# Reading substitutions at an antibody interface with a DUF4258 protein

The starting design is an antibody Fv that sits against a DUF4258 domain-containing protein from the Patescibacteria group, using loops from both chains. Every structure and effect described here comes from prediction, and no binding has been measured.

Target sequence: MFVFYRKKGKRRSKALNLRWHTKKRIFERYGIILNRNLLNEIKKKIKTGNADFLKRHSLRVKEIEVLVEAKNVRLLYDANRHEVITCLPPRRFSRNKPRV

Starting design: VH: EVQLVESGGGLVQPGGSLRLSCAASGFTISDNAIHWVRQAPGKGLEWLGEIRPSRGYTDYADSVKGRFTISADTSKNTAYLQMNSLRAEDTAVYYCARTQGGSLVRKMDYWGQGTLVTVSS VL: DIQMTQSPSSLSASVGDRVTITCRASQDISDYLAWYQQKPGKAPKLLIYSADILESGVPSRFSGSGSGTDFTLTISSLQPEDFATYYCQQSYDTPITFGQGTKVEIK

Structure prediction before any mutation:
């Protein structure tokens, strides 16, 4: 796992670091293995209006909720770059249920 | 079929108050966002605010903040616009519109027919 | 607030013409732009969202393009039912704002 992300001693791009963090966090917090196809599916859901807006953290950074593998996954999303920044832990008070 | 119907418009004096209703059918307002948008005669569209009942979320345009309040009664599947301290420039057709879910995209896919509010001495 | 400026304010065209309407945002709004059609005495009708996605049931002669600050609505072959006023709308940030409108009239 860490072998293809081992770039010690040189600065890695911000986008590569964000993708690495996102893959790690989504697995830790939701048990979801994020591959390129699933990431593209998530971005398509966001663009087509199939993501729930929760909170504005800044002008660019939005907190959203997207149904992924039957779980409501909370994400921080860069609305300008169309990039997932990270995922947030599930809400303990709110269950991970599909939106209808 | 998804439908929104505004009501409660009419003639009101400056400084007066009026409450508009937006009755929804074919979907549950609690799971969606309801917007209020107005259009003064011969003019363009002005967003006034939105409510997401399931999230307890409201937001307002600066032009009406403090004077207008958006609320919802989910048992009646109806959103409301309470307008206070009305001014002549509040004269407009008032629409309610839906965004499915609480989408970040905030496309307004269904609109009511509008209700006219006239603020005149 | 994000200001949306449409151009032209009005235009005259004949059935079959290709019509182009532009919308400029006062700041980068990414692709958070929708287009609406409004006929006299009627509510607006959604045509396009996310800059280039056609709403279900809208004819394919309508298309949208752009990202950032400059956006375009194109009607490839104008039909009699397309004479209306068109509005752009940004949803990048609240307050949600609309362009001032472009009236498309029969020549």
């Amino acid at each position: 796992m860490f072998v293809f992300y081992r770039k010690k001693g040189k600065r890695r791009s911000k986008a590569l670091n964000l993708r690495w963090h996102t893959k790690k966090r989504i697995f830790e917090r939701y048990g979801i293995i994020l591959n390129r196809n699933l990431l593209n599916e998530i971005k398509k859901k966001i663009k087509t209006g199939n993501a729930d807006f929760l909170k504005r953290h800044s002008l660019r950074v939005k907190e959203i909720e997207v149904l992924v593998e039957a779980k409501n996954v909370r994400l921080l999303y860069d609305a300008n770059r169309h990039e997932v920044i990270t995922c947030l832990p599930p809400r303990r008070f709110s269950r991970n249920k599909p939106r209808v | 079929e998804v439908q929104l119907v505004e009501s409660g418009g009419g003639l009101v004096q400056p400084g007066g108050s009026l409450r508009l209703s937006c009755a929804a059918s074919g979907f549950t307002i609690s799971d969606n966002a309801i917007h209020w948008v107005r259009q003064a005669p011969g003019k363009g569209l002005e967003w006034l605010g939105e409510i997401r009942p399931s999230r307890g979320y409201t937001d307002y345009a600066d032009s009406v903040k403090g004077r207008f309040t958006i609320s919802a009664d989910t048992s009646k599947n109806t959103a409301y616009l309470q307008m206070n301290s009305l001014r002549a420039e509040d004269t407009a057709v008032y629409y309610c519109a839906r965004t499915q879910g609480g989408s970040l995209v905030r496309k307004m896919d269904y609109w009511g027919q509008g209700t006219l509010v006239t603020v005149s001495s | 607030d994000i200001q949306m400026t449409q151009s032209p304010s009005s235009l005259s065209a004949s059935v079959g013409d290709r019509v182009t309407i532009t919308c400029r945002a006062s700041q980068d709004i990414s692709d958070y732009l929708a287009w609406y059609q409004q006929k006299p005495g009627k509510a607006p009708k959604l045509l396009i969202y996310s800059a280039d996605i056609l709403e279900s049931g809208v004819p394919s002669r309508f298309s949208g393009s752009g990202s950032g600050t400059d956006f375009t609505l194109t009607i490839s072959s104008l039909q009699p039912e397309d004479f209306a006023t068109y509005y752009c709308q940004q949803s990048y940030d609240t307050p949600i704002t609309f362009g001032q409108g472009t009236k498309v009239e029969i020549k």

Numbering runs sequentially along each chain. Heavy-chain CDR-H2 and CDR-H3 meet the target around Gly49, Asp52 and Phe53. The light chain reaches target Lys47 and Thr48, the basic pair Arg56 and Lys62, and the stretch from Ala79 to His82. Each variant is compared with the baseline, the best design so far.

## Variant 1

What happens when heavy-chain p.Gly102Tyr accompanies light-chain p.Tyr92Asp? The glycine backbone hydrogen-bonds to target Asp52 and Phe53. The tyrosine lies against target Leu59 and hydrogen-bonds to Asn80 and, through its backbone, Lys62.

Prediction: Predicted affinity falls sharply. No reliable binding pose emerges, and this variant alone cannot separate the two substitutions.

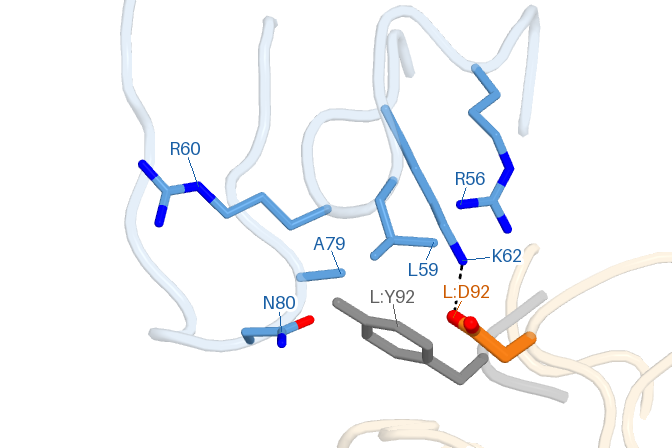
Light-chain p.Tyr92Asp, with the old side chain gray, the new one orange, and target residues including Arg56, Lys62 and Asn80 blue. In every panel, a dashed line is a polar contact in that particular model; some don't hold up in repeat predictions, and the text doesn't count them.

## Variant 2

How does light-chain p.Tyr92Asp fare with light-chain p.Asp93Ser? Tyr92 contacts target Leu59, Lys62 and Asn80, while Asp93 touches Leu59 and forms a salt bridge with Arg56.

Prediction: Predicted affinity rises, and this pair becomes the baseline. Asp92 forms salt bridges with target Arg56 and Lys62, and Ser93 hydrogen-bonds to Arg56. Moving the negative charge to where it reaches both basic residues may explain the gain, although neither substitution is isolated. The heavy chain also adjusts: its Arg52 loses its target bonds, while its Ser103 gains backbone bonds to target Ala51 and Asp52.

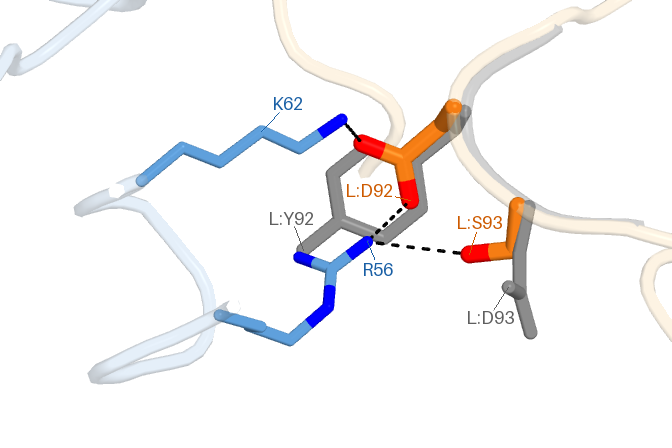
Light-chain p.Tyr92Asp and p.Asp93Ser beside target Arg56 and Lys62, with the old binder overlaid on the new pose.

## Variant 3

What does heavy-chain p.Gly102Ser do? In the present baseline, this CDR-H3 glycine only grazes target Gly49, Ala51 and Asp52.

Prediction: The substitution is computed to be strongly unfavorable, leaving the pose uncertain. Serine is small, so the loop may need either the space or the unusual backbone angles that glycine allows.

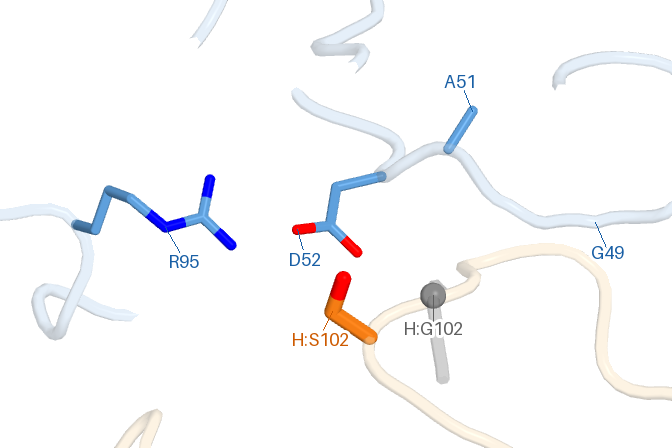
Heavy-chain p.Gly102Ser overlaid on the baseline pose near target Gly49, Ala51 and Asp52.

## Variant 4

What follows from removing a hydroxyl with light-chain p.Tyr32Phe? The tyrosine rests against target Lys62 and Ala79.

Prediction: Predicted affinity is essentially unchanged, and the baseline stays. Phenylalanine keeps both contacts, suggesting that the ring does the work. A few contacts elsewhere disappear, including the hydrogen bond from light-chain Asp31 to target His82, at no evident cost.

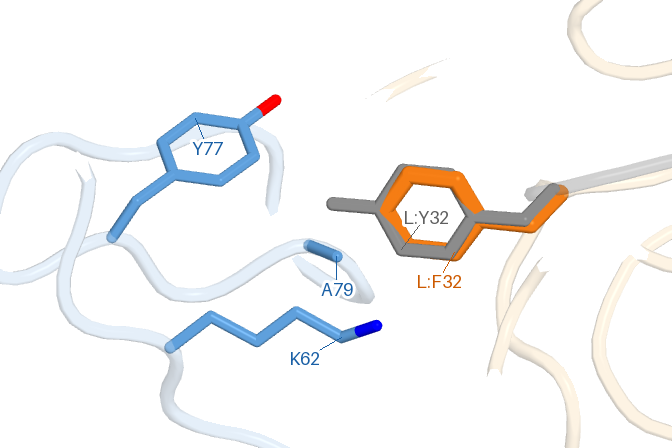
Light-chain p.Tyr32Phe with target Lys62, Tyr77 and Ala79.

## Variant 5

How does heavy-chain p.Gly102Tyr behave alone? The glycine lies at the edge of contact with target Gly49, Ala51 and Asp52.

Prediction: There is a steep fall in predicted affinity, with no dependable pose. Both serine and tyrosine fare badly, which points to a need for glycine itself. This substitution could also account for the result of variant 1.

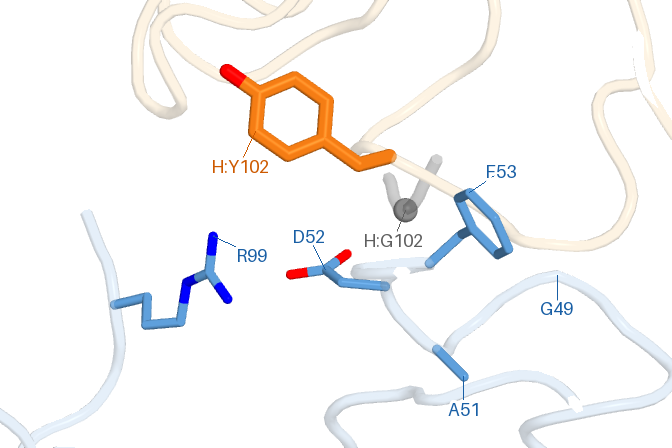
Heavy-chain p.Gly102Tyr near target Gly49, Ala51, Asp52 and Phe53.

## Variant 6

What comes of combining heavy-chain p.Ser54Asn and p.Val105Trp? Ser54 has no lasting target contact, whereas Val105 nestles against target Gly49.

Prediction: The pair is computed to be highly unfavorable, and the antibody cannot be placed with confidence. Tryptophan may be too bulky so close to the target backbone, but the asparagine could also contribute.

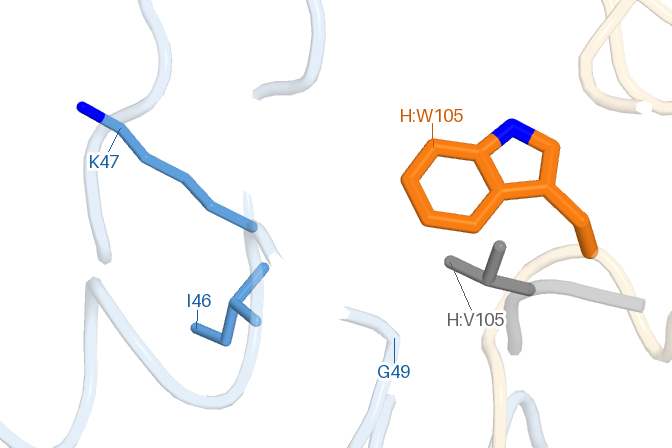
Heavy-chain p.Val105Trp beside target Ile46, Lys47 and Gly49.

## Variant 7

What is the effect of light-chain p.Ile53Tyr? This CDR-L2 isoleucine leans on target Lys47, in a helix.

Prediction: Predicted affinity falls a long way. Tyrosine touches target Lys47 and Thr48, but the pose shifts, and light-chain Ser50 loses its packing and backbone hydrogen bond with Lys47. The larger ring probably displaces contacts worth more than those it adds.

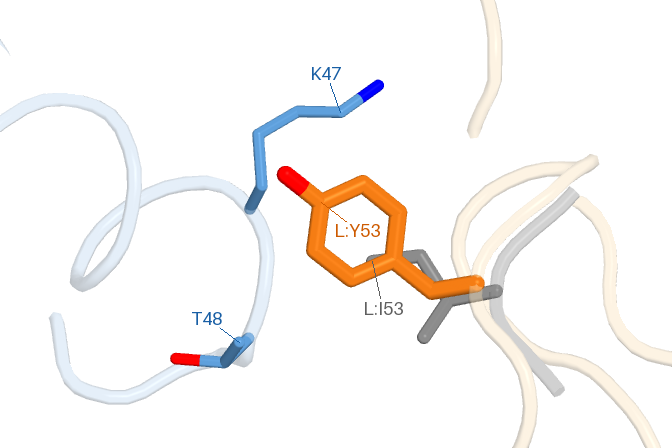
Light-chain p.Ile53Tyr with target Lys47 and Thr48.

## Variant 8

How do heavy-chain p.Arg55Ala and light-chain p.Asp31Glu act together? Arg55 forms a salt bridge with target Asp52. Asp31 forms one with target Lys47 and hydrogen-bonds to His82.

Prediction: Together they are computed to be very unfavorable, with no trustworthy pose. Alanine removes a charge pair, while glutamate keeps its charge but extends it farther out. Either could be responsible.

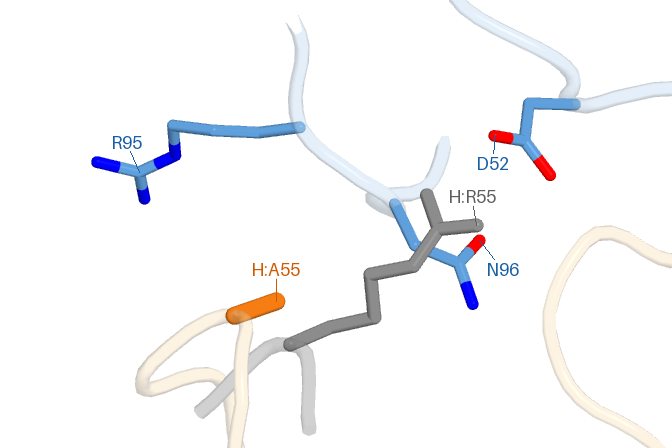
Heavy-chain p.Arg55Ala near target Asp52, Arg95 and Asn96.

## Variant 9

What happens with light-chain p.Ser30Gly? This CDR-L1 serine touches target Ala79 and hydrogen-bonds to Asn80.

Prediction: The substitution is computed to be favorable and joins the baseline. Gly30 hydrogen-bonds to target Asn80 through its backbone. Losing the side chain may let the two loops fit together more comfortably while keeping a polar link.

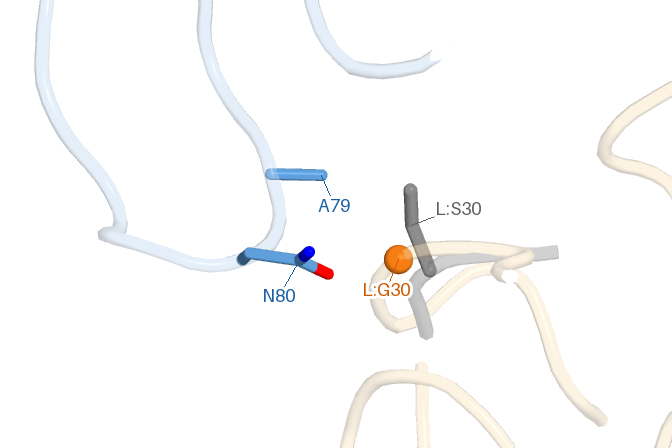
Light-chain p.Ser30Gly beside target Ala79 and Asn80.

## Variant 10

What if heavy-chain p.Gly102Tyr comes with heavy-chain p.Ser103Asn? Gly102 skims target Gly49, Ala51 and Asp52. Ser103 hydrogen-bonds to target Ala51 and Asp52 through its backbone, and to the backbones of Phe53 and Val100.

Prediction: Predicted affinity falls heavily, and the pose is unresolved. Asparagine might disturb that network, but the tyrosine has already produced such a loss alone.

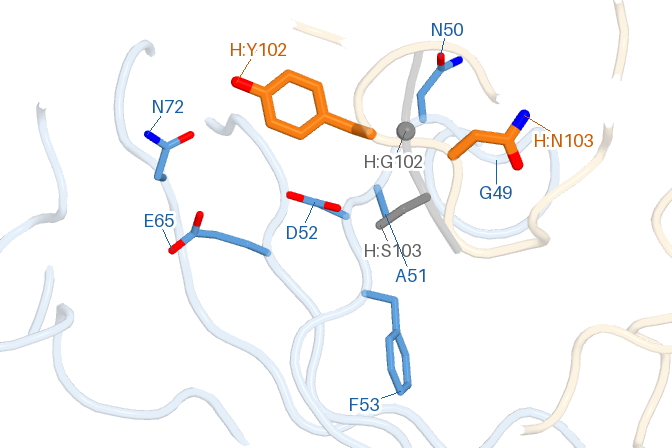
Heavy-chain p.Gly102Tyr and p.Ser103Asn near target Ala51, Asp52 and Phe53.

## Variant 11

How does the framework substitution light-chain p.Tyr49Gly fare? The tyrosine lies against target Thr48.

Prediction: It is computed to be markedly unfavorable, and no convincing pose remains. Removing the ring takes away a packing surface and may also deprive nearby binder loops of support.

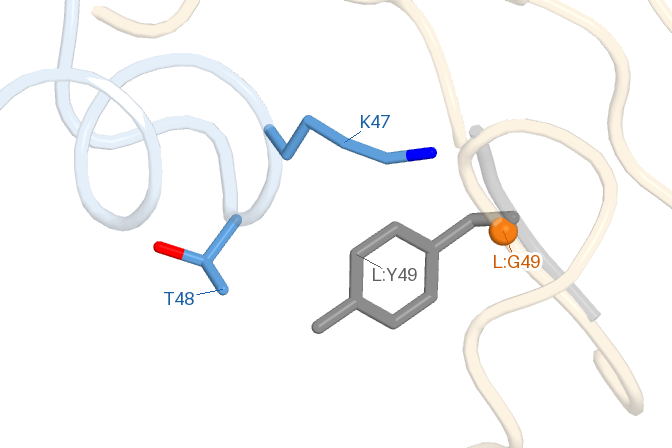
Light-chain p.Tyr49Gly overlaid on the baseline pose beside target Lys47 and Thr48.

## Variant 12

What does heavy-chain p.Gln100Pro change? The glutamine makes only glancing contact with target Gly49.

Prediction: A large fall in predicted affinity follows. Proline makes no consistent target contact, but losing so faint a touch hardly explains the result. Its rigid ring and missing backbone NH may reshape CDR-H3.

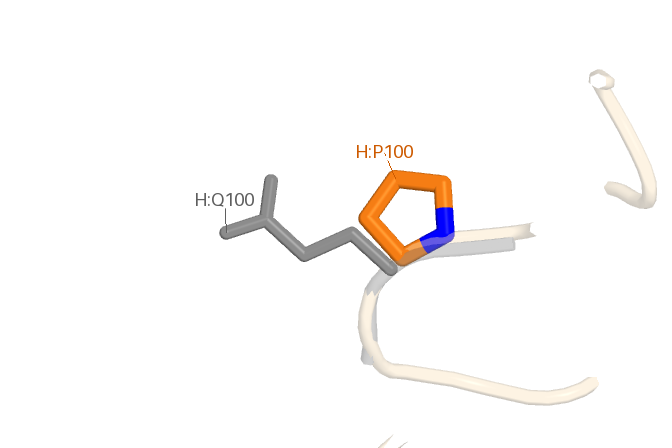
Heavy-chain p.Gln100Pro, with no target residue close enough to be drawn.

## Variant 13

How does heavy-chain p.Gly102Tyr behave now that the baseline carries light-chain Gly30? Heavy-chain Gly102 still brushes target Gly49, Ala51 and Asp52.

Prediction: Once more, predicted affinity falls sharply and the pose is unreliable. The light-chain change apparently does nothing to ease the constraint on CDR-H3.

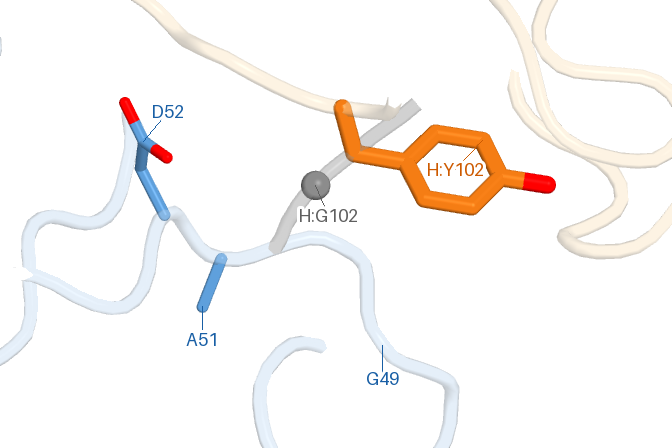
Heavy-chain p.Gly102Tyr with target Gly49, Ala51 and Asp52.

## Variant 14

What results when heavy-chain p.Pro53Leu joins heavy-chain p.Gly102Tyr? The CDR-H2 proline has no persistent target contact, and the glycine just reaches target Gly49, Ala51 and Asp52.

Prediction: This combination is computed to be strongly unfavorable, without a settled pose. The tyrosine is enough to account for that, so leucine's own effect remains unknown.

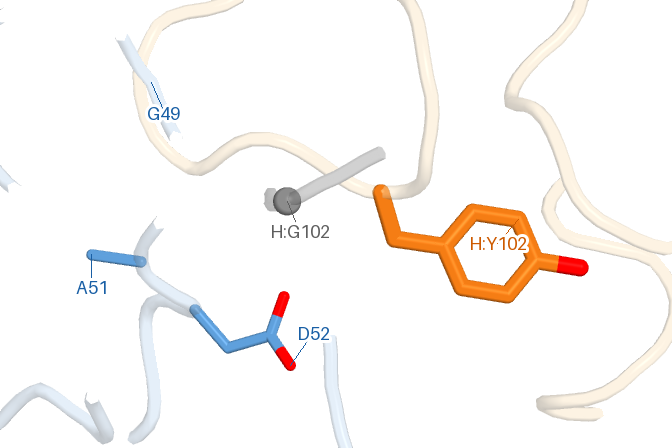
Heavy-chain p.Gly102Tyr overlaid on the baseline pose near target Gly49, Ala51 and Asp52.

## Variant 15

What is the effect of heavy-chain p.Leu104Arg? Leucine sits against target Ala51, Phe53 and Ile64, and shares a backbone hydrogen bond with Ala51.

Prediction: Predicted affinity falls steeply, and no credible pose is found. Arginine probably suits this nonpolar patch poorly, because burying its charge is costly without an acidic partner.

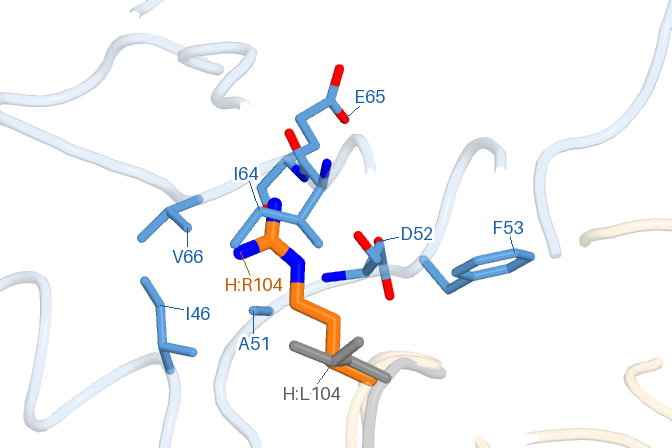
Heavy-chain p.Leu104Arg overlaid on the baseline pose near target Ala51, Phe53 and Ile64.

## Variant 16

How does heavy-chain p.Arg55Ala fare with light-chain p.Asp92Tyr? Arg55 pairs with target Asp52 and lies against the like-charged Arg99. Asp92 forms salt bridges with target Arg56 and Lys62.

Prediction: The pair is computed to be highly unfavorable, leaving the pose in doubt. Removing salt bridges from both chains is a plausible cause, though the share of each is unknown.

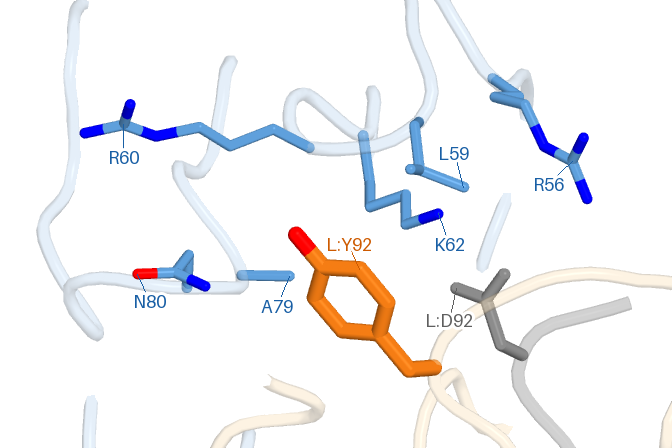
Light-chain p.Asp92Tyr near target Arg56, Leu59, Lys62 and Asn80.

## What this target wants from a binder

The best design is variant 9, carrying light-chain p.Ser30Gly, p.Tyr92Asp and p.Asp93Ser. Its predicted affinity is far above that of the start, and its modelled interface is moderately confident.

Final design: VH: EVQLVESGGGLVQPGGSLRLSCAASGFTISDNAIHWVRQAPGKGLEWLGEIRPSRGYTDYADSVKGRFTISADTSKNTAYLQMNSLRAEDTAVYYCARTQGGSLVRKMDYWGQGTLVTVSS VL: DIQMTQSPSSLSASVGDRVTITCRASQDIGDYLAWYQQKPGKAPKLLIYSADILESGVPSRFSGSGSGTDFTLTISSLQPEDFATYYCQQSDSTPITFGQGTKVEIK

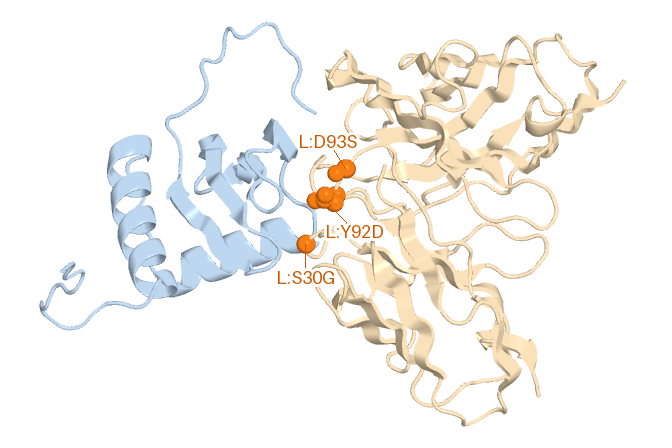
The final complex, with the target pale blue, the binder pale orange and side chains that differ from the start as orange spheres.

In the light chain, the predictions favor Asp92 with Ser93 facing target Arg56 and Lys62, and Gly30 beside target Asn80. Position 32 accepts either tyrosine or phenylalanine. Against the target helix, they favor keeping the ring of Tyr49 and the compact Ile53. Light-chain Asp31 and Asp52 complement target Lys47, though their individual contributions are untested.

In the heavy chain, the predictions favor keeping Gly102 and a nonpolar Leu104 against target Ala51, Phe53 and Ile64. Ser103 supplies hydrogen bonds, Val105 meets target Gly49, and Arg55 pairs with target Asp52. Keeping these three is prudent, but the evidence comes only from combined substitutions.

The changes to avoid are serine or tyrosine at heavy-chain 102, proline at heavy-chain 100, arginine at heavy-chain 104, glycine at light-chain 49 and tyrosine at light-chain 53. Overall, the predictions favor acidic side chains facing the target's basic residues, backbone hydrogen bonds where loops come close, and an undisturbed CDR-H3.